One acidic side chain gives this site its character: an aspartate flanked by a proline and a phenylalanine, on a surface that is otherwise mostly greasy. The target is ATP synthase subunit delta from *Saprospira grandis*, or possibly one domain of it.

Target sequence: MSISRIAARYAQSLFDLAQQEQALDQIHEDVKSIEQVVELPDFEAVMRNPLISTEKKENIFEAVFKGKIHPLALNTLMVMAEHKRERYLSAFCHFFHNLYTEYKEVSIVKLTTATAVSQAAIDNILAGFQEKGLIKKDIELEVAVDPSLVAGFVLEFNDKVYNASVAQKLSELRTKFSQNLYTKNI

The starting binder is a minibinder of 88 residues, built from three helices.

Starting binder sequence: DDDDEEEEDEEDEEIFNDFVDIFINTVEKLKEKREKGASKKELKKQALRVIVIIIIAIVLANDPKLVERAQKLFKENAPILEKVLKEQ

A model of the two together, with the target as the first chain:
Amino acid sequence: MSISRIAARYAQSLFDLAQQEQALDQIHEDVKSIEQVVELPDFEAVMRNPLISTEKKENIFEAVFKGKIHPLALNTLMVMAEHKRERYLSAFCHFFHNLYTEYKEVSIVKLTTATAVSQAAIDNILAGFQEKGLIKKDIELEVAVDPSLVAGFVLEFNDKVYNASVAQKLSELRTKFSQNLYTKNI
Amino acid sequence: DDDDEEEEDEEDEEIFNDFVDIFINTVEKLKEKREKGASKKELKKQALRVIVIIIIAIVLANDPKLVERAQKLFKENAPILEKVLKEQ
Repeated sequence: MSISRIAARYAQSLFDLAQQEQALDQIHEDVKSIEQVVELPDFEAVMRNPLISTEKKENIFEAVFKGKIHPLALNTLMVMAEHKRERYLSAFCHFFHNLYTEYKEVSIVKLTTATAVSQAAIDNILAGFQEKGLIKKDIELEVAVDPSLVAGFVLEFNDKVYNASVAQKLSELRTKFSQNLYTKNI
Repeated sequence: DDDDEEEEDEEDEEIFNDFVDIFINTVEKLKEKREKGASKKELKKQALRVIVIIIIAIVLANDPKLVERAQKLFKENAPILEKVLKEQ
């Protein structure tokens, strides 16, 4: 099993538990603190030393982190040491940060409409994207109104923009019309 | 009369002494960086390293006398660590 798959499994497990316990933001900050410690050269040297027992490595985790990070995060470190996976702690932190970033990007959706619309209309628009797997069912929605769209909507998620506005269609038609005027003499 | 247990105790004490030397050097670097006006962020990173090193030394110690020595070193240097960590 590759190093990336091992670290990713631990990161995914903590991420799922953090969501279940509604502690994702807190645990994300705790993983930042863990990263600062586990990337210290002296700490890394201890974790790589085969003469230092698993029990002593677990005692180090407890002495450094107990009472300072969420118990779920601390327990994950203990499990990694028990399974001889403490050398992957830095990779674990990086995978957790990636999961958190991806979650926030997919979970944050901005819908801009030409006019104020009902919640039912909003839900219907979002349901189409959720059914296609483009956005998650659990999202943080920002709604704005911009009359310059004329009609329709713009949806922004994952650094993508889906523009279904009349303003966009009119712009596309103007460009096509201008091109036809210039090419008729060729 | 000297057994493998005595040799292991000497190796453990050598590892402990290595971490004590690292601790002392790291504290001196913290003081030097503070005098040179290093950023608060840099000083906090160095203070964290000092704390982690002494915790490691305490956990690795297999003798109450070594633990007491490490705790004394930490107590003697706690004031500068507290100043650095509280300056935010």

All the structures here are computed, and every effect on binding comes from a prediction model, not from a bench experiment.

The acid is target D42. Around it lie target Q36, V37, L40 and P41 on one side and F43, V46 and I60 on the other, with K56, L51 and I52 further along. Binder helix 2 does most of the work. Its R49 forms a salt bridge with D42 and also touches L40, while I53 lies against D42. L48 and V52 cover V37 and its neighbors, I56 sits among F43, V46 and I60, I55 meets A63 and V64, and V59 and L60 reach K56. From binder helix 1, F19 rests on V46. Each mutant below is compared with the parent sequence, meaning the best design so far.

### Mutant 1: K45→Y, F74→L

Assessed K45→Y with F74→L; the binder is predicted to outperform the parent sequence by a wide margin, and both mutations are carried forward. Binder K45, on helix 2, has no lasting contact with the target; Y45 lies against target L40. Nearby, L48 trades its contact with V37 for one with L40. Position 74, on helix 3, is away from the target before and after. A likely reason is that an aromatic ring offers L40 a nonpolar surface that lysine's charged end does not, though the pair is not separated.

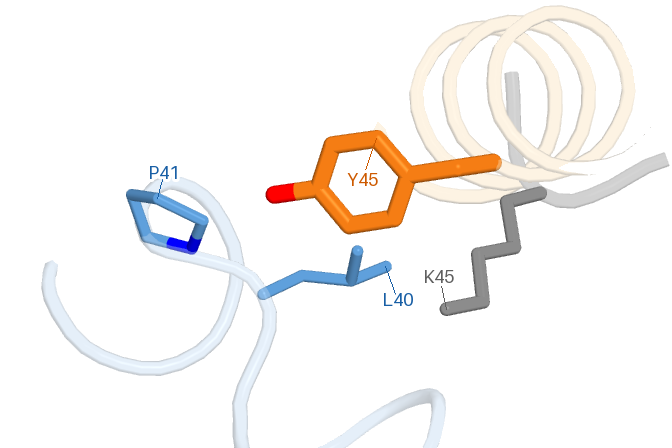
Close-up of K45→Y with target L40 and P41; the old side chain is gray, the new one orange and the target's residues blue. In every panel, a dashed line is a polar contact in that particular model; the description keeps to bonds found in a majority of the models.

### Mutant 2: E5→K, E11→I

Given E5→K and E11→I, the model would expect binding that is improved, so this becomes the parent sequence. Both positions are on helix 1. Residue 5 does not reach the target in either form. Residue 11 touches target L51 both as glutamate and as isoleucine, so the contact stays and its chemistry changes. Isoleucine probably suits a leucine better, since it buries no charge there. A contribution from E5→K cannot be excluded.

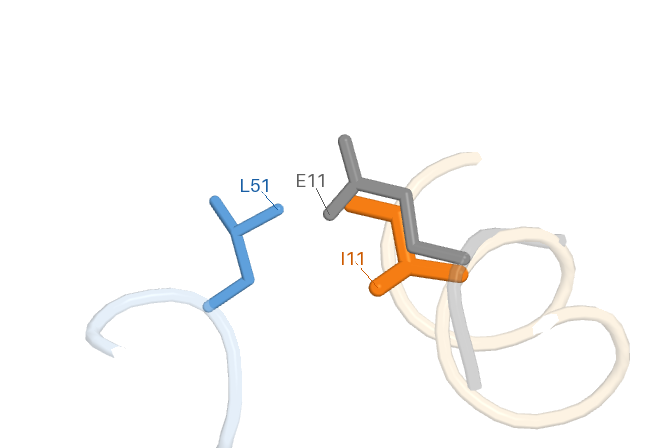
Close-up of E11→I with target L51.

### Mutant 3: I22→T, T26→N, I53→T

As far as binding the target goes, this trio is predicted to be beneficial, and it is kept. All three positions cluster around target D42. On helix 1, T22 grazes D42 much as I22 did, and N26 now brushes it where T26 did not. On helix 2, T53 makes a lighter contact with D42 than I53 had. R49 also picks up target P41. Contact is not simply increasing, so the gain may reflect polarity: small polar side chains are more at ease beside an acid than isoleucine is. Which of the three matters most is unresolved.

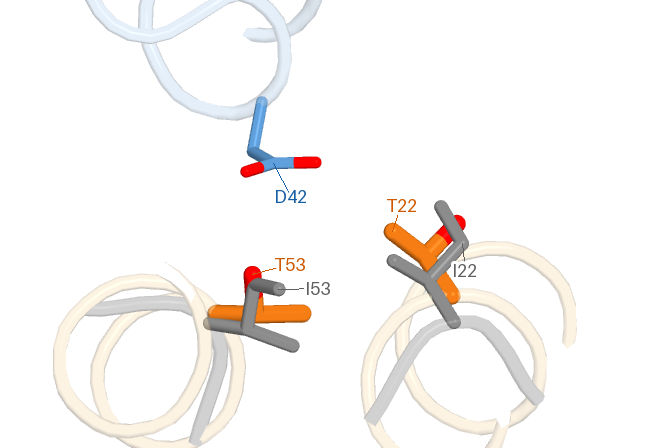
Close-up of I53→T and I22→T with target D42.

### Mutant 4: F19→Y, R49→L, I56→F

Provided F19→Y, R49→L and I56→F are present, the binder's hold on the target is predicted to loosen severely, and the parent sequence stands. In the parent, F19 rests on target V46, R49 pairs with D42 while touching L40 and P41, and I56 fills the space among F43, V46 and I60. The mutant yields no trustworthy placement, so its new contacts cannot be read. Leucine cannot form the salt bridge to D42, which plausibly hurts, but the other two mutations may share the blame.

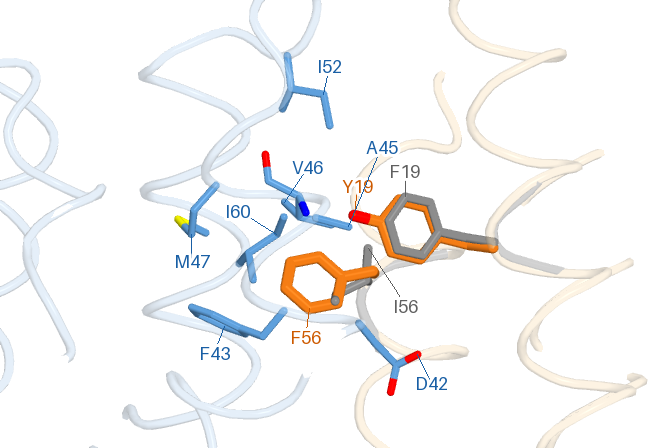
Close-up of I56→F and F19→Y, the mutant laid onto the earlier design's pose, with target D42, F43, A45, V46, M47, I52 and I60.

### Mutant 5: F19→D, V52→L

In the F19→D, V52→L mutant, recognition of the target is predicted to be much poorer; the parent sequence is unchanged. D19 loses the contact with target V46. L52 keeps L40, gives up V37, and gains D42 and F43. Meanwhile the unaltered L48 lets go of Q36, V37 and L40. A charged aspartate is a poor partner for a valine, which may explain part of the drop. The larger side chain at 52 may also contribute, and the two effects are not isolated.

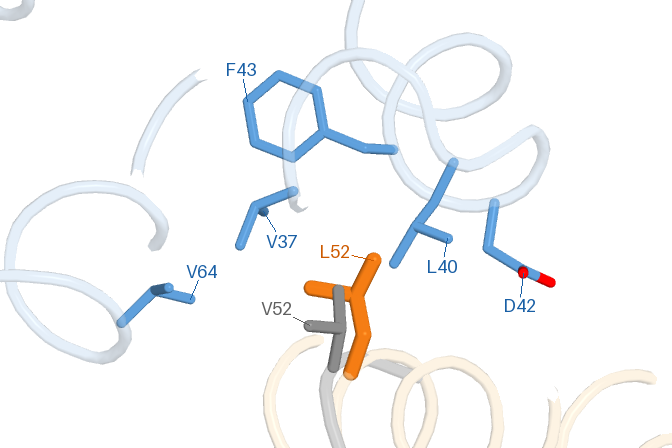
Close-up of V52→L with target V37, L40, D42, F43 and V64.

### Mutant 6: D3→S, I56→Q

As a result of D3→S and I56→Q, affinity toward the target is predicted to be lost, and by a large measure. Neither mutation is kept. D3, near the start of helix 1, has no lasting target contact in the parent, whereas I56 sits against F43, V46 and I60. The model gives no reliable pose for the mutant. Suspicion falls on position 56, because glutamine brings a polar group to a nonpolar pocket, but D3→S is not tested alone.

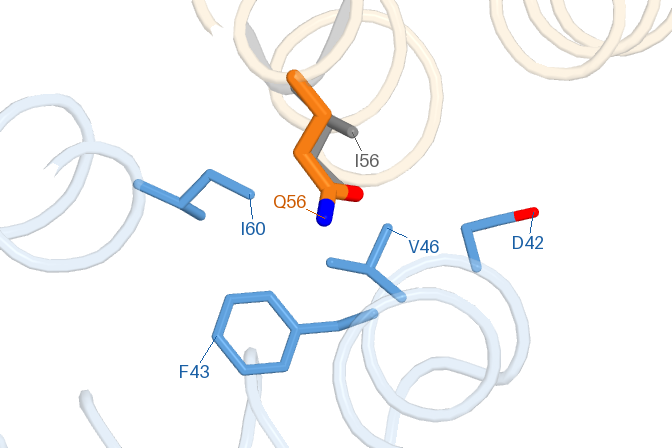
Close-up of I56→Q, the mutant laid onto the earlier design's pose, with target D42, F43, V46 and I60.

### Mutant 7: E8→R, F19→A, L85→A

Assessed E8→R, F19→A and L85→A; the binder is predicted to outperform the parent sequence, and all three mutations are carried forward. On helix 1, E8 makes no lasting contact, while R8 hydrogen-bonds to the backbone of target L51. A19 gives up the contact with V46 that F19 had. Residue 85, on helix 3, stays clear of the target. Elsewhere, T22 settles more firmly on D42 and L60 meets K56, while L48 leaves V37. The new hydrogen bond is a reasonable source of the gain. The loss at V46 is evidently affordable in this combination.

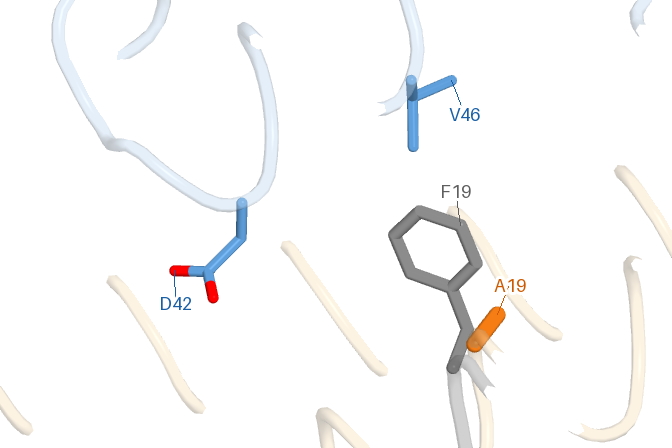
Close-up of F19→A with target D42 and V46.

### Mutant 8: R8→V, L48→Y

Given R8→V and L48→Y, the model would expect binding that is diminished, so the parent sequence remains. V8 has no lasting contact, and the hydrogen bond to the backbone of L51 goes with the arginine. On helix 2, L48 touches target Q36 and L40, whereas Y48 touches V37 instead. I55 also loses V64. Valine's side chain cannot hydrogen-bond, which fits the decline, but the bulkier tyrosine changes the neighborhood too.

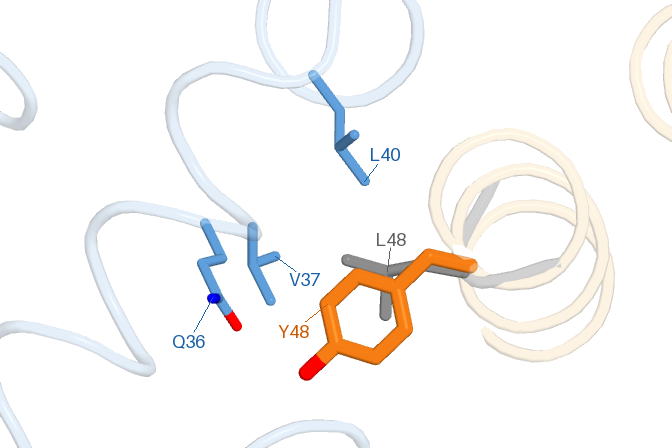
Close-up of L48→Y with target Q36, V37 and L40.

### Mutant 9: I11→T, L48→M, R49→Y

As far as binding the target goes, I11→T, L48→M and R49→Y together are predicted to be strongly detrimental, and none is retained. T11 only skims target L51, where I11 made fuller contact. M48 keeps L48's partners, Q36 and L40. Y49 still reaches L40, P41 and D42, with hydrogen bonds to D42 and to its backbone, but the salt bridge is gone. R8, N26 and T53 also lose their contacts with L51 or D42. Tyrosine carries no positive charge to balance the acid, so hydrogen bonds may not fully replace the arginine.

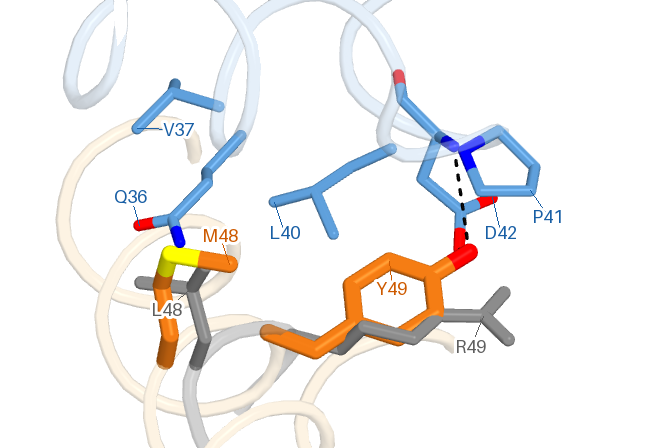
Close-up of R49→Y and L48→M with target Q36, V37, L40, P41 and D42.

### Mutant 10: R8→F, V52→A

Provided R8→F and V52→A are present, the binder's grip on the target is predicted to loosen, and the parent sequence holds its place. F8 finds no lasting contact and cannot replace the hydrogen bond to the backbone of L51. On helix 2, V52 lies against V37 and L40, while A52 only just reaches L40. Alanine has less nonpolar surface to offer, so both positions plausibly lose something, in proportions that stay unknown.

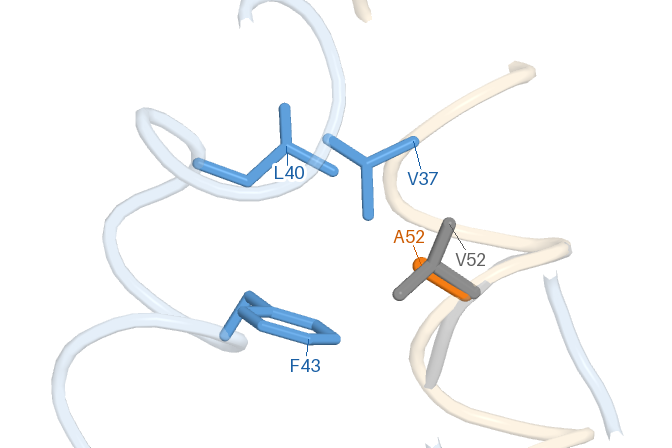
Close-up of V52→A with target V37, L40 and F43.

### Mutant 11: L48→I, R49→Y, V52→A

In the L48→I, R49→Y, V52→A mutant, recognition of the target is predicted to be much poorer, and the parent sequence is kept. The binder takes up a different pose. I48 now meets target F65 and K68 in place of Q36 and L40, Y49 meets Q36 and L40 without the salt bridge to D42, and A52 meets V37 and V64. Losing the charge pairing may help to free the binder from its original placement, but three neighboring mutations act at once.

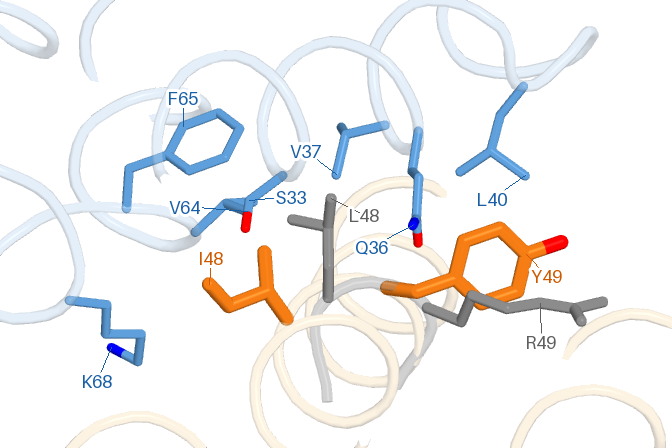
Close-up of L48→I and R49→Y, the old binder laid onto the new pose, with target S33, Q36, V37, L40, V64, F65 and K68.

### Mutant 12: I56→V, L60→W

As a result of I56→V and L60→W, affinity toward the target is predicted to be largely lost, so neither mutation goes forward. In the parent, I56 is lodged among F43, V46 and I60, and L60 contacts I52 and K56. The mutant's own contacts are too uncertain to interpret. Size is a possible cause, with valine smaller than isoleucine and tryptophan much larger than leucine, but the result does not say which change matters.

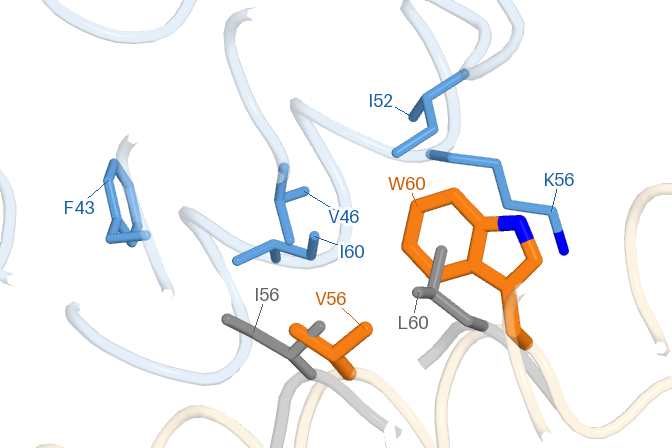
Close-up of L60→W and I56→V with target F43, V46, I52, K56 and I60.

### Mutant 13: D2→L, N62→Q

Assessed D2→L with N62→Q; the binder is predicted to perform about like the parent sequence, which is left as it is. Residue 2 has no lasting contact in either form. N62, in a loop, just grazes target K56, and the longer Q62 rests against it more fully. That added contact brings no visible benefit, perhaps because an uncharged amide has only a modest attraction for lysine.

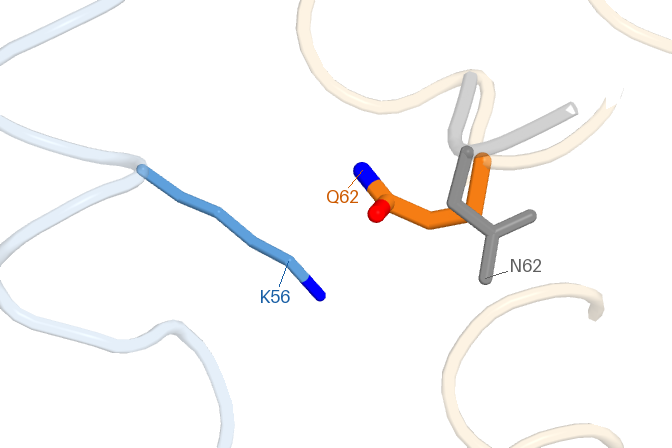
Close-up of N62→Q with target K56.

### Mutant 14: L48→M, I56→A, A61→V

Given L48→M, I56→A and A61→V, the model would expect binding that is greatly diminished; the parent sequence continues. M48 keeps Q36 and L40 and adds V37. A56 loses F43 and merely grazes V46 and I60. Residue 61, in a loop, remains out of contact. There are gains elsewhere, including a hydrogen bond from the backbone of L60 to K56, but R8 loses its bond to L51 and I15 leaves L51 and I52. The small alanine probably underfills the nonpolar pocket, although the mutations are not isolated.

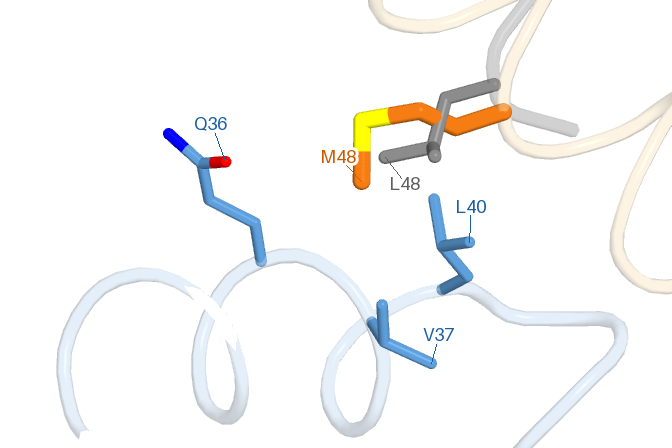
Close-up of L48→M with target Q36, V37 and L40.

### Mutant 15: T22→I, R49→A, T53→V

As far as binding the target goes, T22→I, R49→A and T53→V are predicted to be detrimental as a set, and the parent sequence is retained. I22 and V53 both still touch D42, as the threonines did. A49 barely meets L40, and it loses P41 and the salt bridge to D42. The acid is left with nonpolar neighbors and no arginine, which is a plausible reason for the decline.

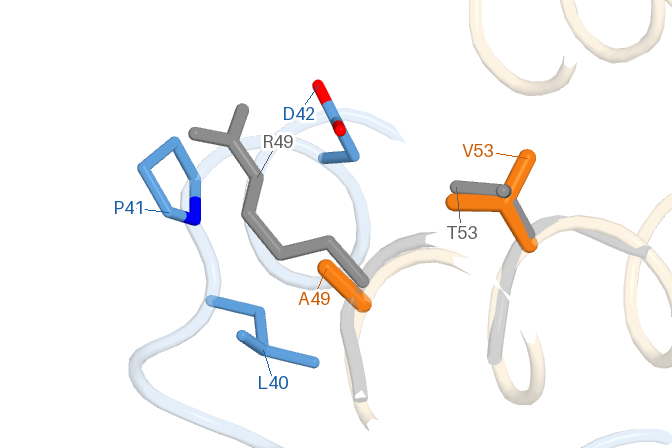
Close-up of R49→A and T53→V with target L40, P41 and D42.

### Mutant 16: K29→R, K41→E, V67→L

Provided K29→R, K41→E and V67→L are present, the binder's hold on the target is predicted to stay about the same, and the parent sequence is not replaced. These positions, one on each helix, have no lasting target contact before or after. L60 loses I52, yet the prediction hardly moves. Distance from the target is the simplest explanation.

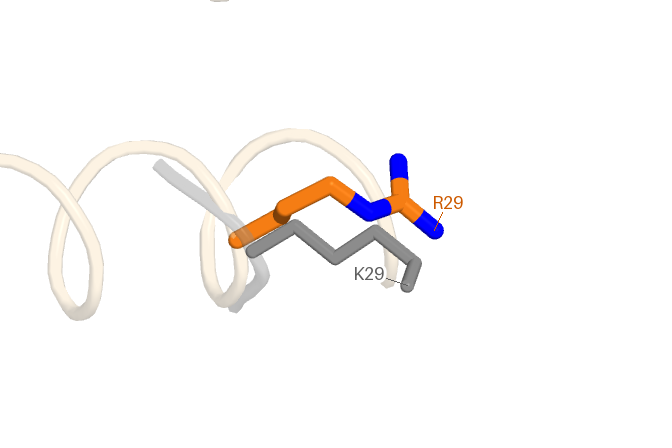
Close-up of K29→R, with no target residue close enough to be drawn.

### The best design and what the target wants

The best design overall is mutant 7, predicted to be far better than the starting binder.

Final binder sequence: DDDDKEERDEIDEEIFNDAVDTFINNVEKLKEKREKGASKKELKYQALRVIVTIIIAIVLANDPKLVERAQKLLKENAPILEKVAKEQ

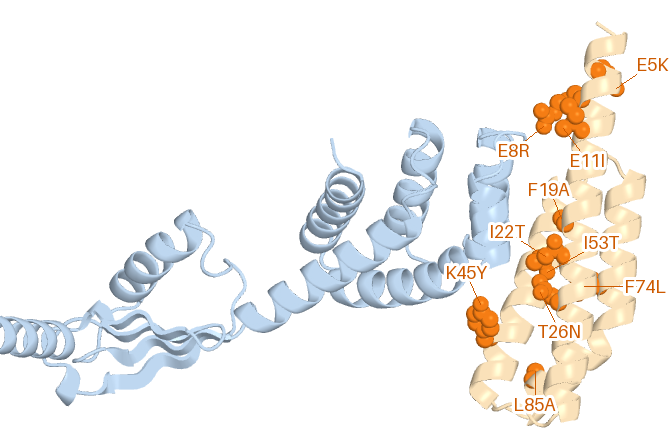
The whole final complex, target pale blue and binder pale orange, with the side chains that differ from the start shown as orange spheres.

The predictions favor a binder that answers target D42 with a positive charge and small polar neighbors. R49 supplies the charge, and every mutant that replaces it, with leucine, tyrosine or alanine, is predicted to be worse, though always alongside other mutations. T22, N26 and T53 suit the surroundings of the acid; returning 22 and 53 to nonpolar residues coincides with a decline, but R49 is lost in the same mutant.

Next to the acid, the pocket of F43, V46 and I60 favors isoleucine at binder position 56. Phenylalanine, glutamine, valine and alanine there all accompany large predicted losses. Valine at 52 suits V37 and L40 better than leucine or alanine appears to, and leucine at 48 is the safest choice seen, again with companions clouding each test.

At the edges, Y45 gives L40 an aromatic partner, I11 gives L51 a nonpolar one, and R8 adds a hydrogen bond to L51's backbone. Position 19 tolerates alanine within the best design, so contact with V46 from there seems dispensable, while aspartate there is a risk.

What to avoid is removing the arginine that faces D42, putting polar or ill-sized side chains into the isoleucine pocket, and expecting gains from positions that never reach the target. More contact is not always better either: Q62 and Y49 both touch the target well without a predicted benefit.